Tuning a minibinder against a putative Se/S carrier protein

The target is a putative Se/S carrier protein-like domain-containing protein from the Cyanobacteriota/Melainabacteria group, or one domain of it: MGESVLHKDNNTVQMRTILTFPTLHQVLAAEKALRNNEPTKTAARPTPTPPGLGSAICGMSLELLEKENLPKVLECLAKSSLNPAGVHEV

The starting binder has 72 residues: SPNLANLTKKDKKFLRRIVRFIGLRKVLSMSRDELVSRVKKFLDKNGFDFSDDFAERLKDYVLEFAKLEAAQ

Co-folded model of the target and the binder:
Amino acid sequence: MGESVLHKDNNTVQMRTILTFPTLHQVLAAEKALRNNEPTKTAARPTPTPPGLGSAICGMSLELLEKENLPKVLECLAKSSLNPAGVHEV
Amino acid sequence: SPNLANLTKKDKKFLRRIVRFIGLRKVLSMSRDELVSRVKKFLDKNGFDFSDDFAERLKDYVLEFAKLEAAQ
Repeated sequence: MGESVLHKDNNTVQMRTILTFPTLHQVLAAEKALRNNEPTKTAARPTPTPPGLGSAICGMSLELLEKENLPKVLECLAKSSLNPAGVHEV
Repeated sequence: SPNLANLTKKDKKFLRRIVRFIGLRKVLSMSRDELVSRVKKFLDKNGFDFSDDFAERLKDYVLEFAKLEAAQ
């Protein structure tokens, strides 16, 4: 068994990728848009907005399950005119 | 726990409609599963396209909003 396999599980703290929005309605619309787009169908989930990400944003956000999906998520949201207010690594 | 600090007026109206649909005392007293079911019923009746995950998180929001309304 290769040592590299055992050390891949060093439990590196994974940064969370959080998309913030101004309103609940925009979160709803954004989550719907991602579900209806095959490349992003399972890419994000609603989550409480972490503290400290701004004062003009909704307390519900979307979290990416994998940060590697960020480009296609942003592309999908842009096509729907649902660009997030911010993109945060936390 | 949802962060309610930055609710817009539009979001407050939305949450208030849901609380009114269910009943404030019922929101505060029913089980989590029952509350999710009632939130989904509201969303269905009003033509929203939602995921189970969204409904689950919205239920947490509705509960916390109802607690704030009851405390005032």

The target's site has a hydrophobic middle, made of Leu24, Val27, Leu28, Pro46 and Met60, and a charged edge of Glu31, Lys32 and Arg35. The binder's fourth helix lays Phe54, Arg57 and Tyr61 along the middle, while the preceding loop meets the edge with Asp49 and Ser51. Its first helix rests against target Thr23, Leu24 and His25.

All structures and binding effects here are computed predictions, not laboratory measurements. Each candidate carries mutations in the binder and is compared with its parent, the best design so far.

For binding to the target, is Asn3→Asp with Asp11→Ile an upgrade or a downgrade?

Result: A large predicted downgrade. In the parent, Asn3 only grazes target Gly59, but Asp11, in the first helix, touches target Thr23 and hydrogen-bonds to the backbone of Leu24. Isoleucine's side chain cannot make that bond, a plausible cost, although the candidate has no reliable bound structure to inspect.

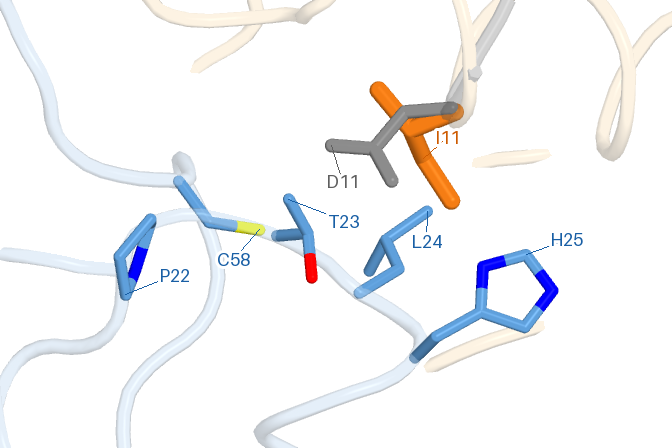
Asp11→Ile overlaid on the parent's pose, with the old side chain gray, the new one orange, and target residues including Thr23, Leu24 and His25 blue. Only one of the repeated predictions is pictured each time, with dashes for its possible hydrogen bonds; the description keeps to bonds found in a majority of the models.

What are Leu4→Val and Arg57→Val likely to do to binding?

Result: Likely enhance it. Arg57 lies against target Pro46 and Met60, and valine keeps both while adding Thr47 and Pro48. A compact, uncharged side chain may suit this proline-rich stretch. Loop position 4 makes no lasting target contact either way, though its contribution cannot be excluded. Both valines pass into the new parent.

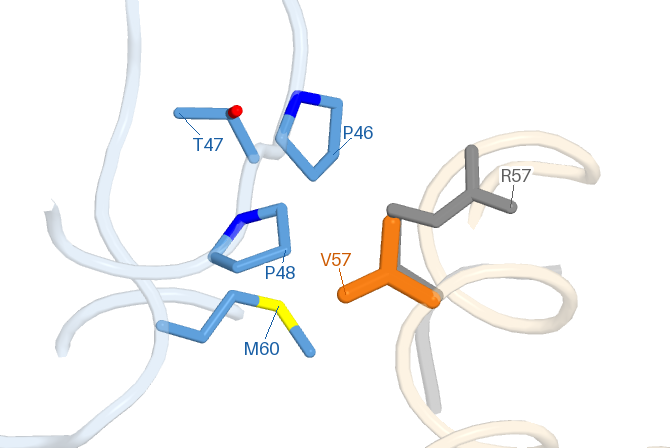
Arg57→Val beside target Pro46, Thr47, Pro48 and Met60.

Does the candidate with Lys10→Leu and Asp49→Gly show enhanced affinity over the parent?

Result: No, predicted affinity is greatly diminished, and the binder's placement becomes uncertain. Lys10, in the first helix, only brushes target Thr23. Asp49 rests on target Lys32 and holds Arg35 through a salt bridge and a backbone hydrogen bond. Glycine removes the charge and may loosen the loop, making it the likelier cause.

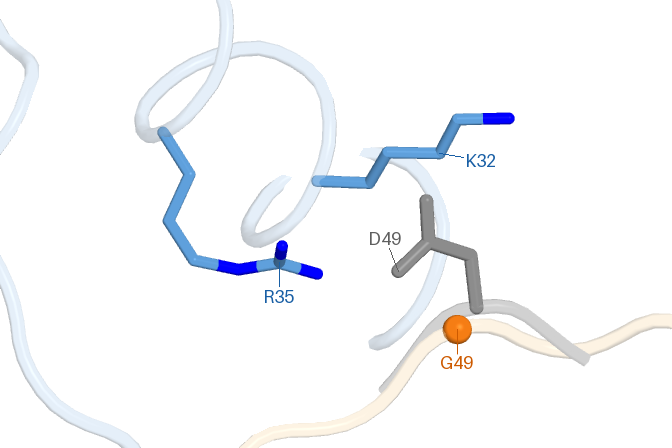
Asp49→Gly overlaid on the parent's pose, near target Lys32 and Arg35.

How do Asp11→Trp and Phe54→Trp affect the binder's affinity for the target?

Result: Computed affinity decreases sharply, with no trustworthy binding arrangement. In this parent, Asp11 touches target Cys58 and bonds to the backbone of Gly59, while Phe54 sits among target Leu24, Leu28, Pro46 and Met60. Two bulky indole rings may crowd these spots, but their effects cannot be separated.

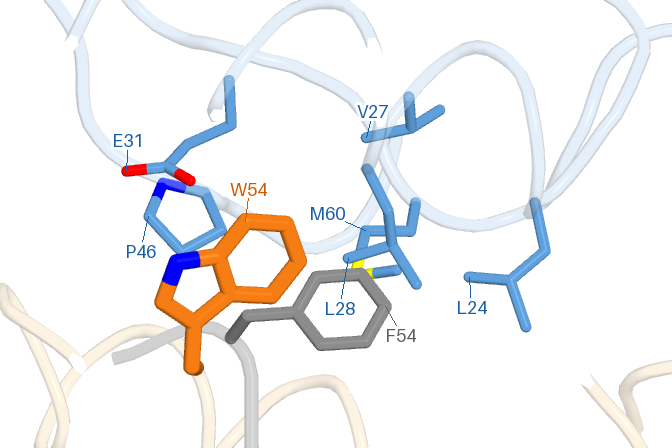
Phe54→Trp among target Leu24, Leu28, Pro46 and Met60.

Is Asp11→Glu with Tyr61→Trp an upgrade or a downgrade?

Result: Neither; a predicted sideways move. Glu11 preserves aspartate's charge, its contact with target Cys58 and its bond to Gly59. Tyr61 touches target Pro48 and bonds to the Gly59 backbone, whereas tryptophan lies against Gly59 and Met60 without that bond. Gains and losses may balance, and the parent stays.

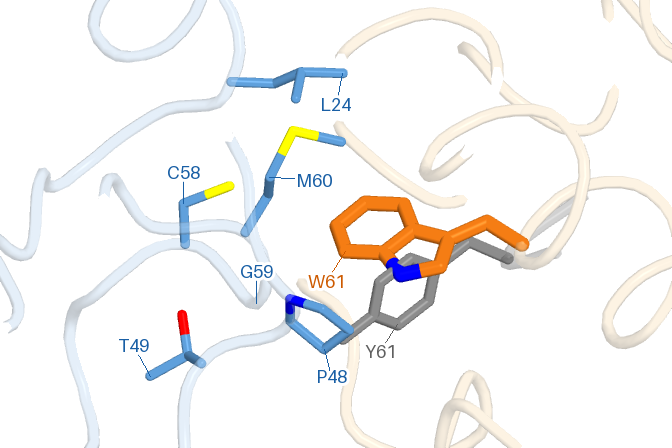
Tyr61→Trp near target Pro48, Gly59 and Met60.

What is the likely effect of Ser51→Thr and Asp53→Glu on binding?

Result: They likely diminish it greatly. Thr51 still touches target Arg35 but lacks serine's hydrogen bond to Glu31, perhaps because the added methyl group turns the hydroxyl away. Position 53, in the fourth helix, keeps its contact with target Pro46, while binder Val57 loses target Thr47. Even conservative mutations can be costly as a pair.

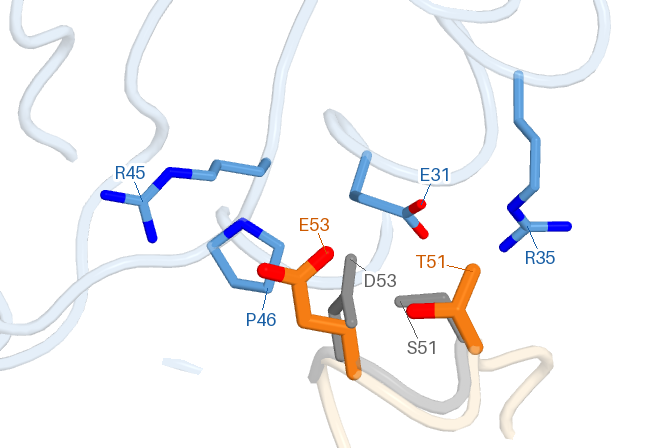
Ser51→Thr and Asp53→Glu with target Glu31, Arg35 and Pro46.

Do Phe50→Leu and Phe54→Trp enhance affinity over the parent?

Result: No, modelled affinity is much diminished. Loop position 50 stays at the fringe, near target Leu28 and Arg35. Trp54 gives up target Leu24 but reaches Val27 and Leu62 and hydrogen-bonds to Glu31. These richer contacts do not explain the decline; strain or poorer support for the loop might.

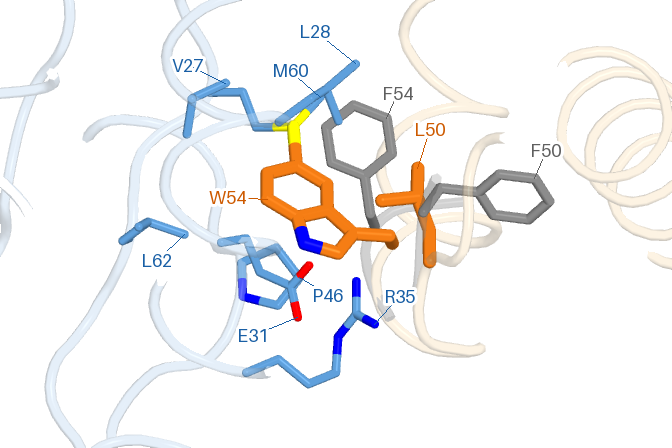
Phe54→Trp and Phe50→Leu with target Val27, Leu28, Glu31 and Leu62.

What happens to affinity with Phe50→Ser and Ser51→Gln?

Result: Predicted affinity decreases steeply, and no convincing complex emerges. Glutamine may be too long to reproduce Ser51's bond to target Glu31. Phe50 hardly meets the target, so any cost of losing its ring may lie in the shape of the binder's own loop.

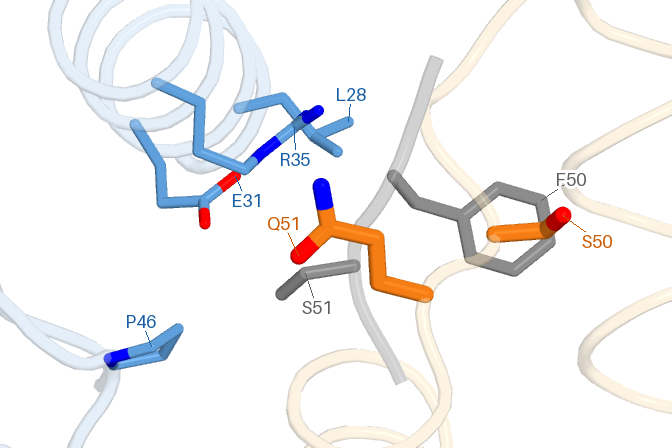
Ser51→Gln and Phe50→Ser overlaid on the parent's pose, near target Leu28, Glu31 and Arg35.

For binding, is Thr8→Gly with Phe50→Met an upgrade or a downgrade?

Result: A large computed downgrade. Met50 settles against target Leu28, but loop position 8 loses target Ala56, and binder Phe48 leaves target His25. Binder Asp11 also moves its hydrogen bond from target Gly59 to Leu24. Both new residues are more flexible, which could unsettle their loops.

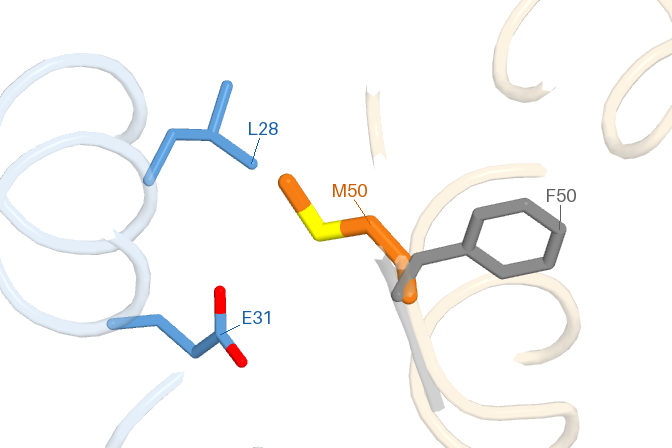
Phe50→Met near target Leu28 and Glu31, with the parent overlaid on the candidate's pose.

What are Asp49→Tyr and Phe50→Leu likely to do to binding?

Result: Likely diminish it severely. The binder can no longer be placed with confidence. Neutral tyrosine cannot replace Asp49's salt bridge to target Arg35, although the loss of the neighbouring Phe50 ring may also contribute.

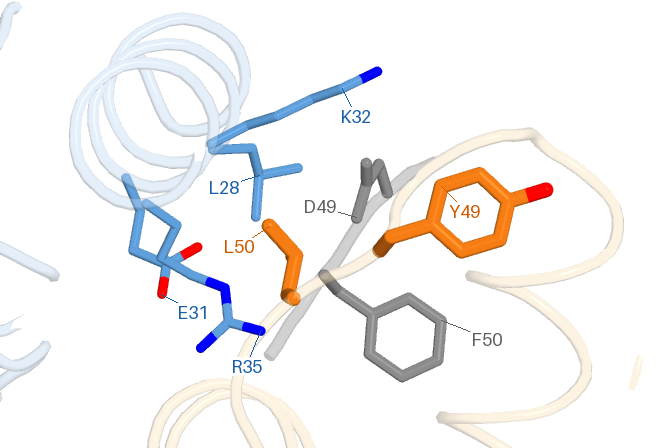
Asp49→Tyr and Phe50→Leu beside target Leu28, Lys32 and Arg35.

Does pairing Phe50→Leu with Phe54→Ala enhance affinity?

Result: No, expected affinity is far lower. Leu50 rests against target Leu28, but Ala54 keeps only target Pro46, giving up Leu24, Leu28 and Met60. Binder Tyr61 also loses target Pro48. A lone methyl group probably leaves the hydrophobic middle underfilled.

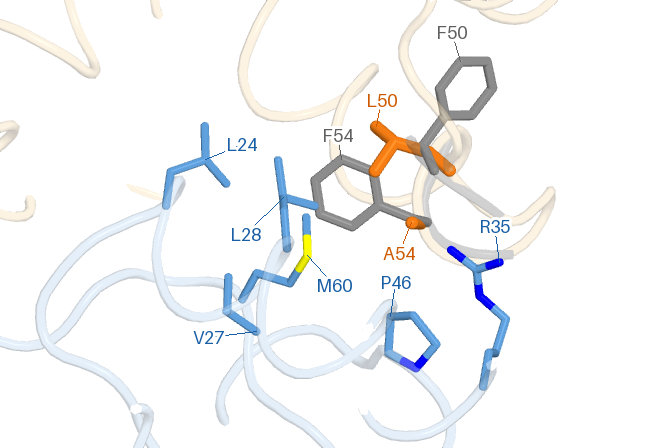
Phe54→Ala and Phe50→Leu with target Leu24, Leu28, Pro46 and Met60.

How does affinity respond to Thr8→Leu and Phe54→Glu?

Result: Modelled affinity decreases sharply, leaving no dependable picture of the complex. Glutamate puts a charge where Phe54 meets nonpolar target side chains, and stripping water from it is probably expensive. The effect of replacing Thr8, which touches target Ala56, remains unknown.

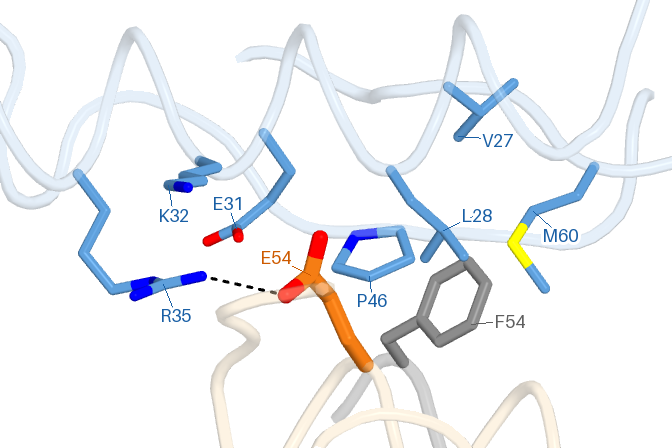
Phe54→Glu among target Val27, Leu28, Glu31, Pro46 and Met60.

Is Phe54→Trp with Tyr61→Leu an upgrade or a downgrade?

Result: A large predicted downgrade. Trp54 still occupies the middle, but Leu61 loses tyrosine's contact with target Pro48 and its bond to Gly59, and only skims Leu24. The binder shifts, its Asp11 now bonding to the backbone of target His25. Extra bulk at 54 and a lost anchor at 61 may together displace it.

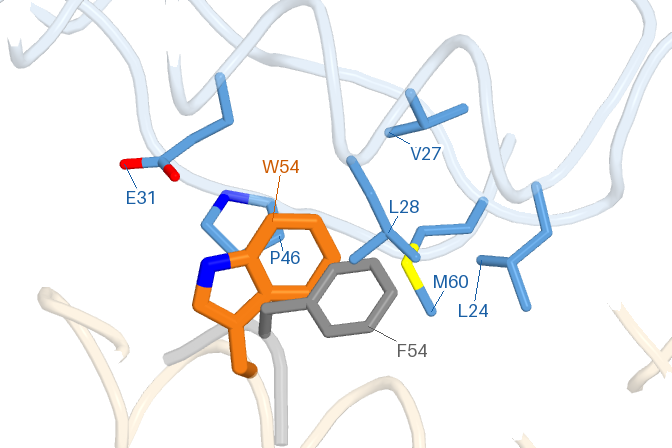
Phe54→Trp with target Val27, Leu28, Glu31, Pro46 and Met60.

What should Leu7→Glu and Tyr61→His do to binding?

Result: Likely enhance it. Loop residue Leu7 scarcely reaches target Gly59, whereas glutamate hydrogen-bonds to its backbone. His61 keeps tyrosine's bond to that same glycine while letting go of target Pro48. Binder Asp11 switches its bond to target Leu24, which binder Leu15 now touches. Polar partners plausibly suit this exposed backbone, and both mutations enter the new parent.

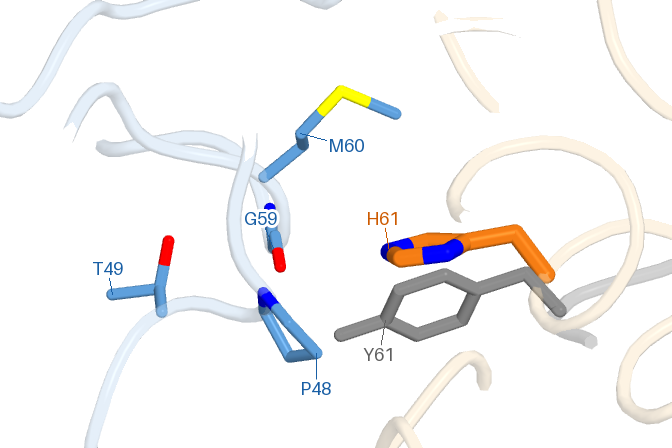
Tyr61→His near target Pro48, Gly59 and Met60.

Does the candidate with Glu7→Leu and Phe54→Tyr show enhanced affinity over the parent?

Result: Yes, predicted affinity is enhanced. Tyr54 keeps phenylalanine's contacts with target Val27, Leu28 and Met60, adds Pro46 and hydrogen-bonds to the backbone of Leu24. Its hydroxyl seems to find a partner without spoiling the ring's fit. Leu7 trades the bond to target Gly59 for contact with Cys58, whose backbone now bonds to binder His61, and binder Asp11 gains a bond to target His25. This candidate becomes the parent.

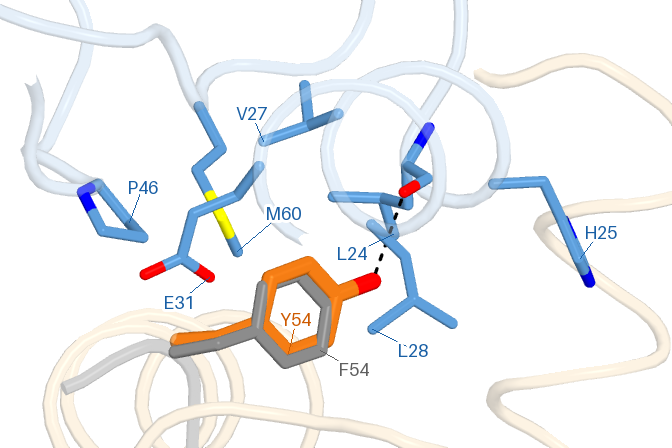
Phe54→Tyr among target Leu24, Val27, Leu28, Pro46 and Met60.

What effect do Asp53→Glu and Tyr54→Phe have on affinity?

Result: Computed affinity decreases greatly. Position 53 still touches target Pro46, but position 54 loses both that residue and the bond to Leu24. The hydrogen bonds from binder Asp11 to target His25 and from the binder's Asp49 backbone to target Arg35 also vanish. This fits a role for the hydroxyl, though Glu53 appeared in an earlier steep decline and may share responsibility.

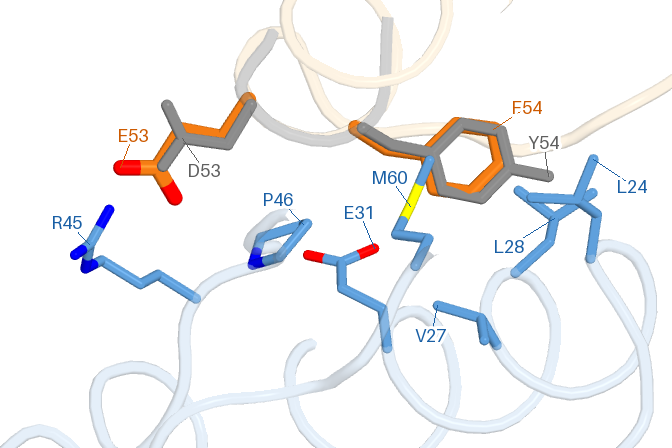
Tyr54→Phe and Asp53→Glu with target Leu24, Leu28, Pro46 and Met60.

For binding to the target, is Leu15→Trp with Asp49→Tyr an upgrade or a downgrade?

Result: A large modelled downgrade, with the binding geometry unresolved. Tryptophan may be too big where Leu15, in the first helix, meets target Leu24, and tyrosine again removes the charge that pairs with target Arg35.

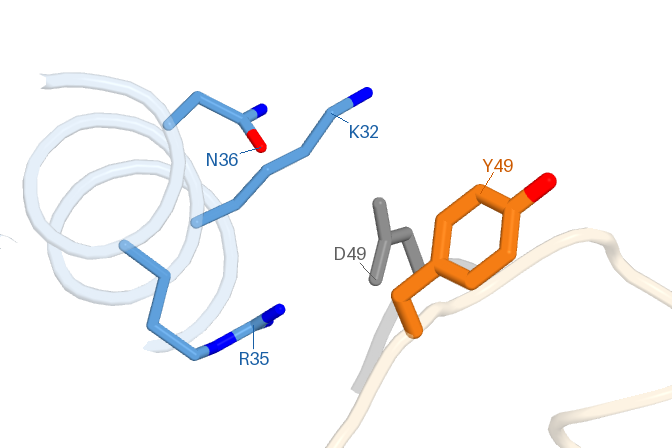
Asp49→Tyr overlaid on the parent's pose, near target Lys32, Arg35 and Asn36.

The best design overall is the candidate that introduced Tyr54, and it is predicted to bind far better than the start. It carries Leu4→Val, Phe54→Tyr, Arg57→Val and Tyr61→His, with Leu7 restored: SPNVANLTKKDKKFLRRIVRFIGLRKVLSMSRDELVSRVKKFLDKNGFDFSDDYAEVLKDHVLEFAKLEAAQ

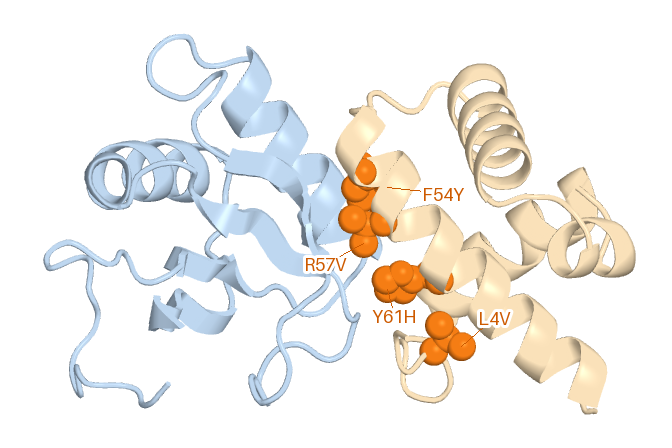
The final complex, with the target pale blue, the binder pale orange and the side chains that differ from the start as orange spheres.

The predictions favor a binder that covers the target's hydrophobic middle with well-sized side chains and hydrogen-bonds to the backbone around it. On the fourth helix, that means tyrosine at 54 to reach the backbone of target Leu24, a compact nonpolar residue at 57 against target Pro46 to Pro48, and a hydrogen-bonding ring such as histidine at 61 near target Cys58 and Gly59. Binder Phe14, Leu15, Phe48 and Leu58 complete the cover over target Leu24, His25 and Leu28.

At the edges, the predictions favor an acidic residue at binder position 11, aspartate at 49 facing target Arg35, and serine at 51 facing target Glu31. They also support keeping binder Asp53 and Phe50, though the latter has little direct contact.

They argue against tryptophan, alanine or glutamate at 54, hydrophobic residues at 11, and losing the charge at 49. Because every candidate changes two residues, each of these preferences is an inference from pairs of mutations.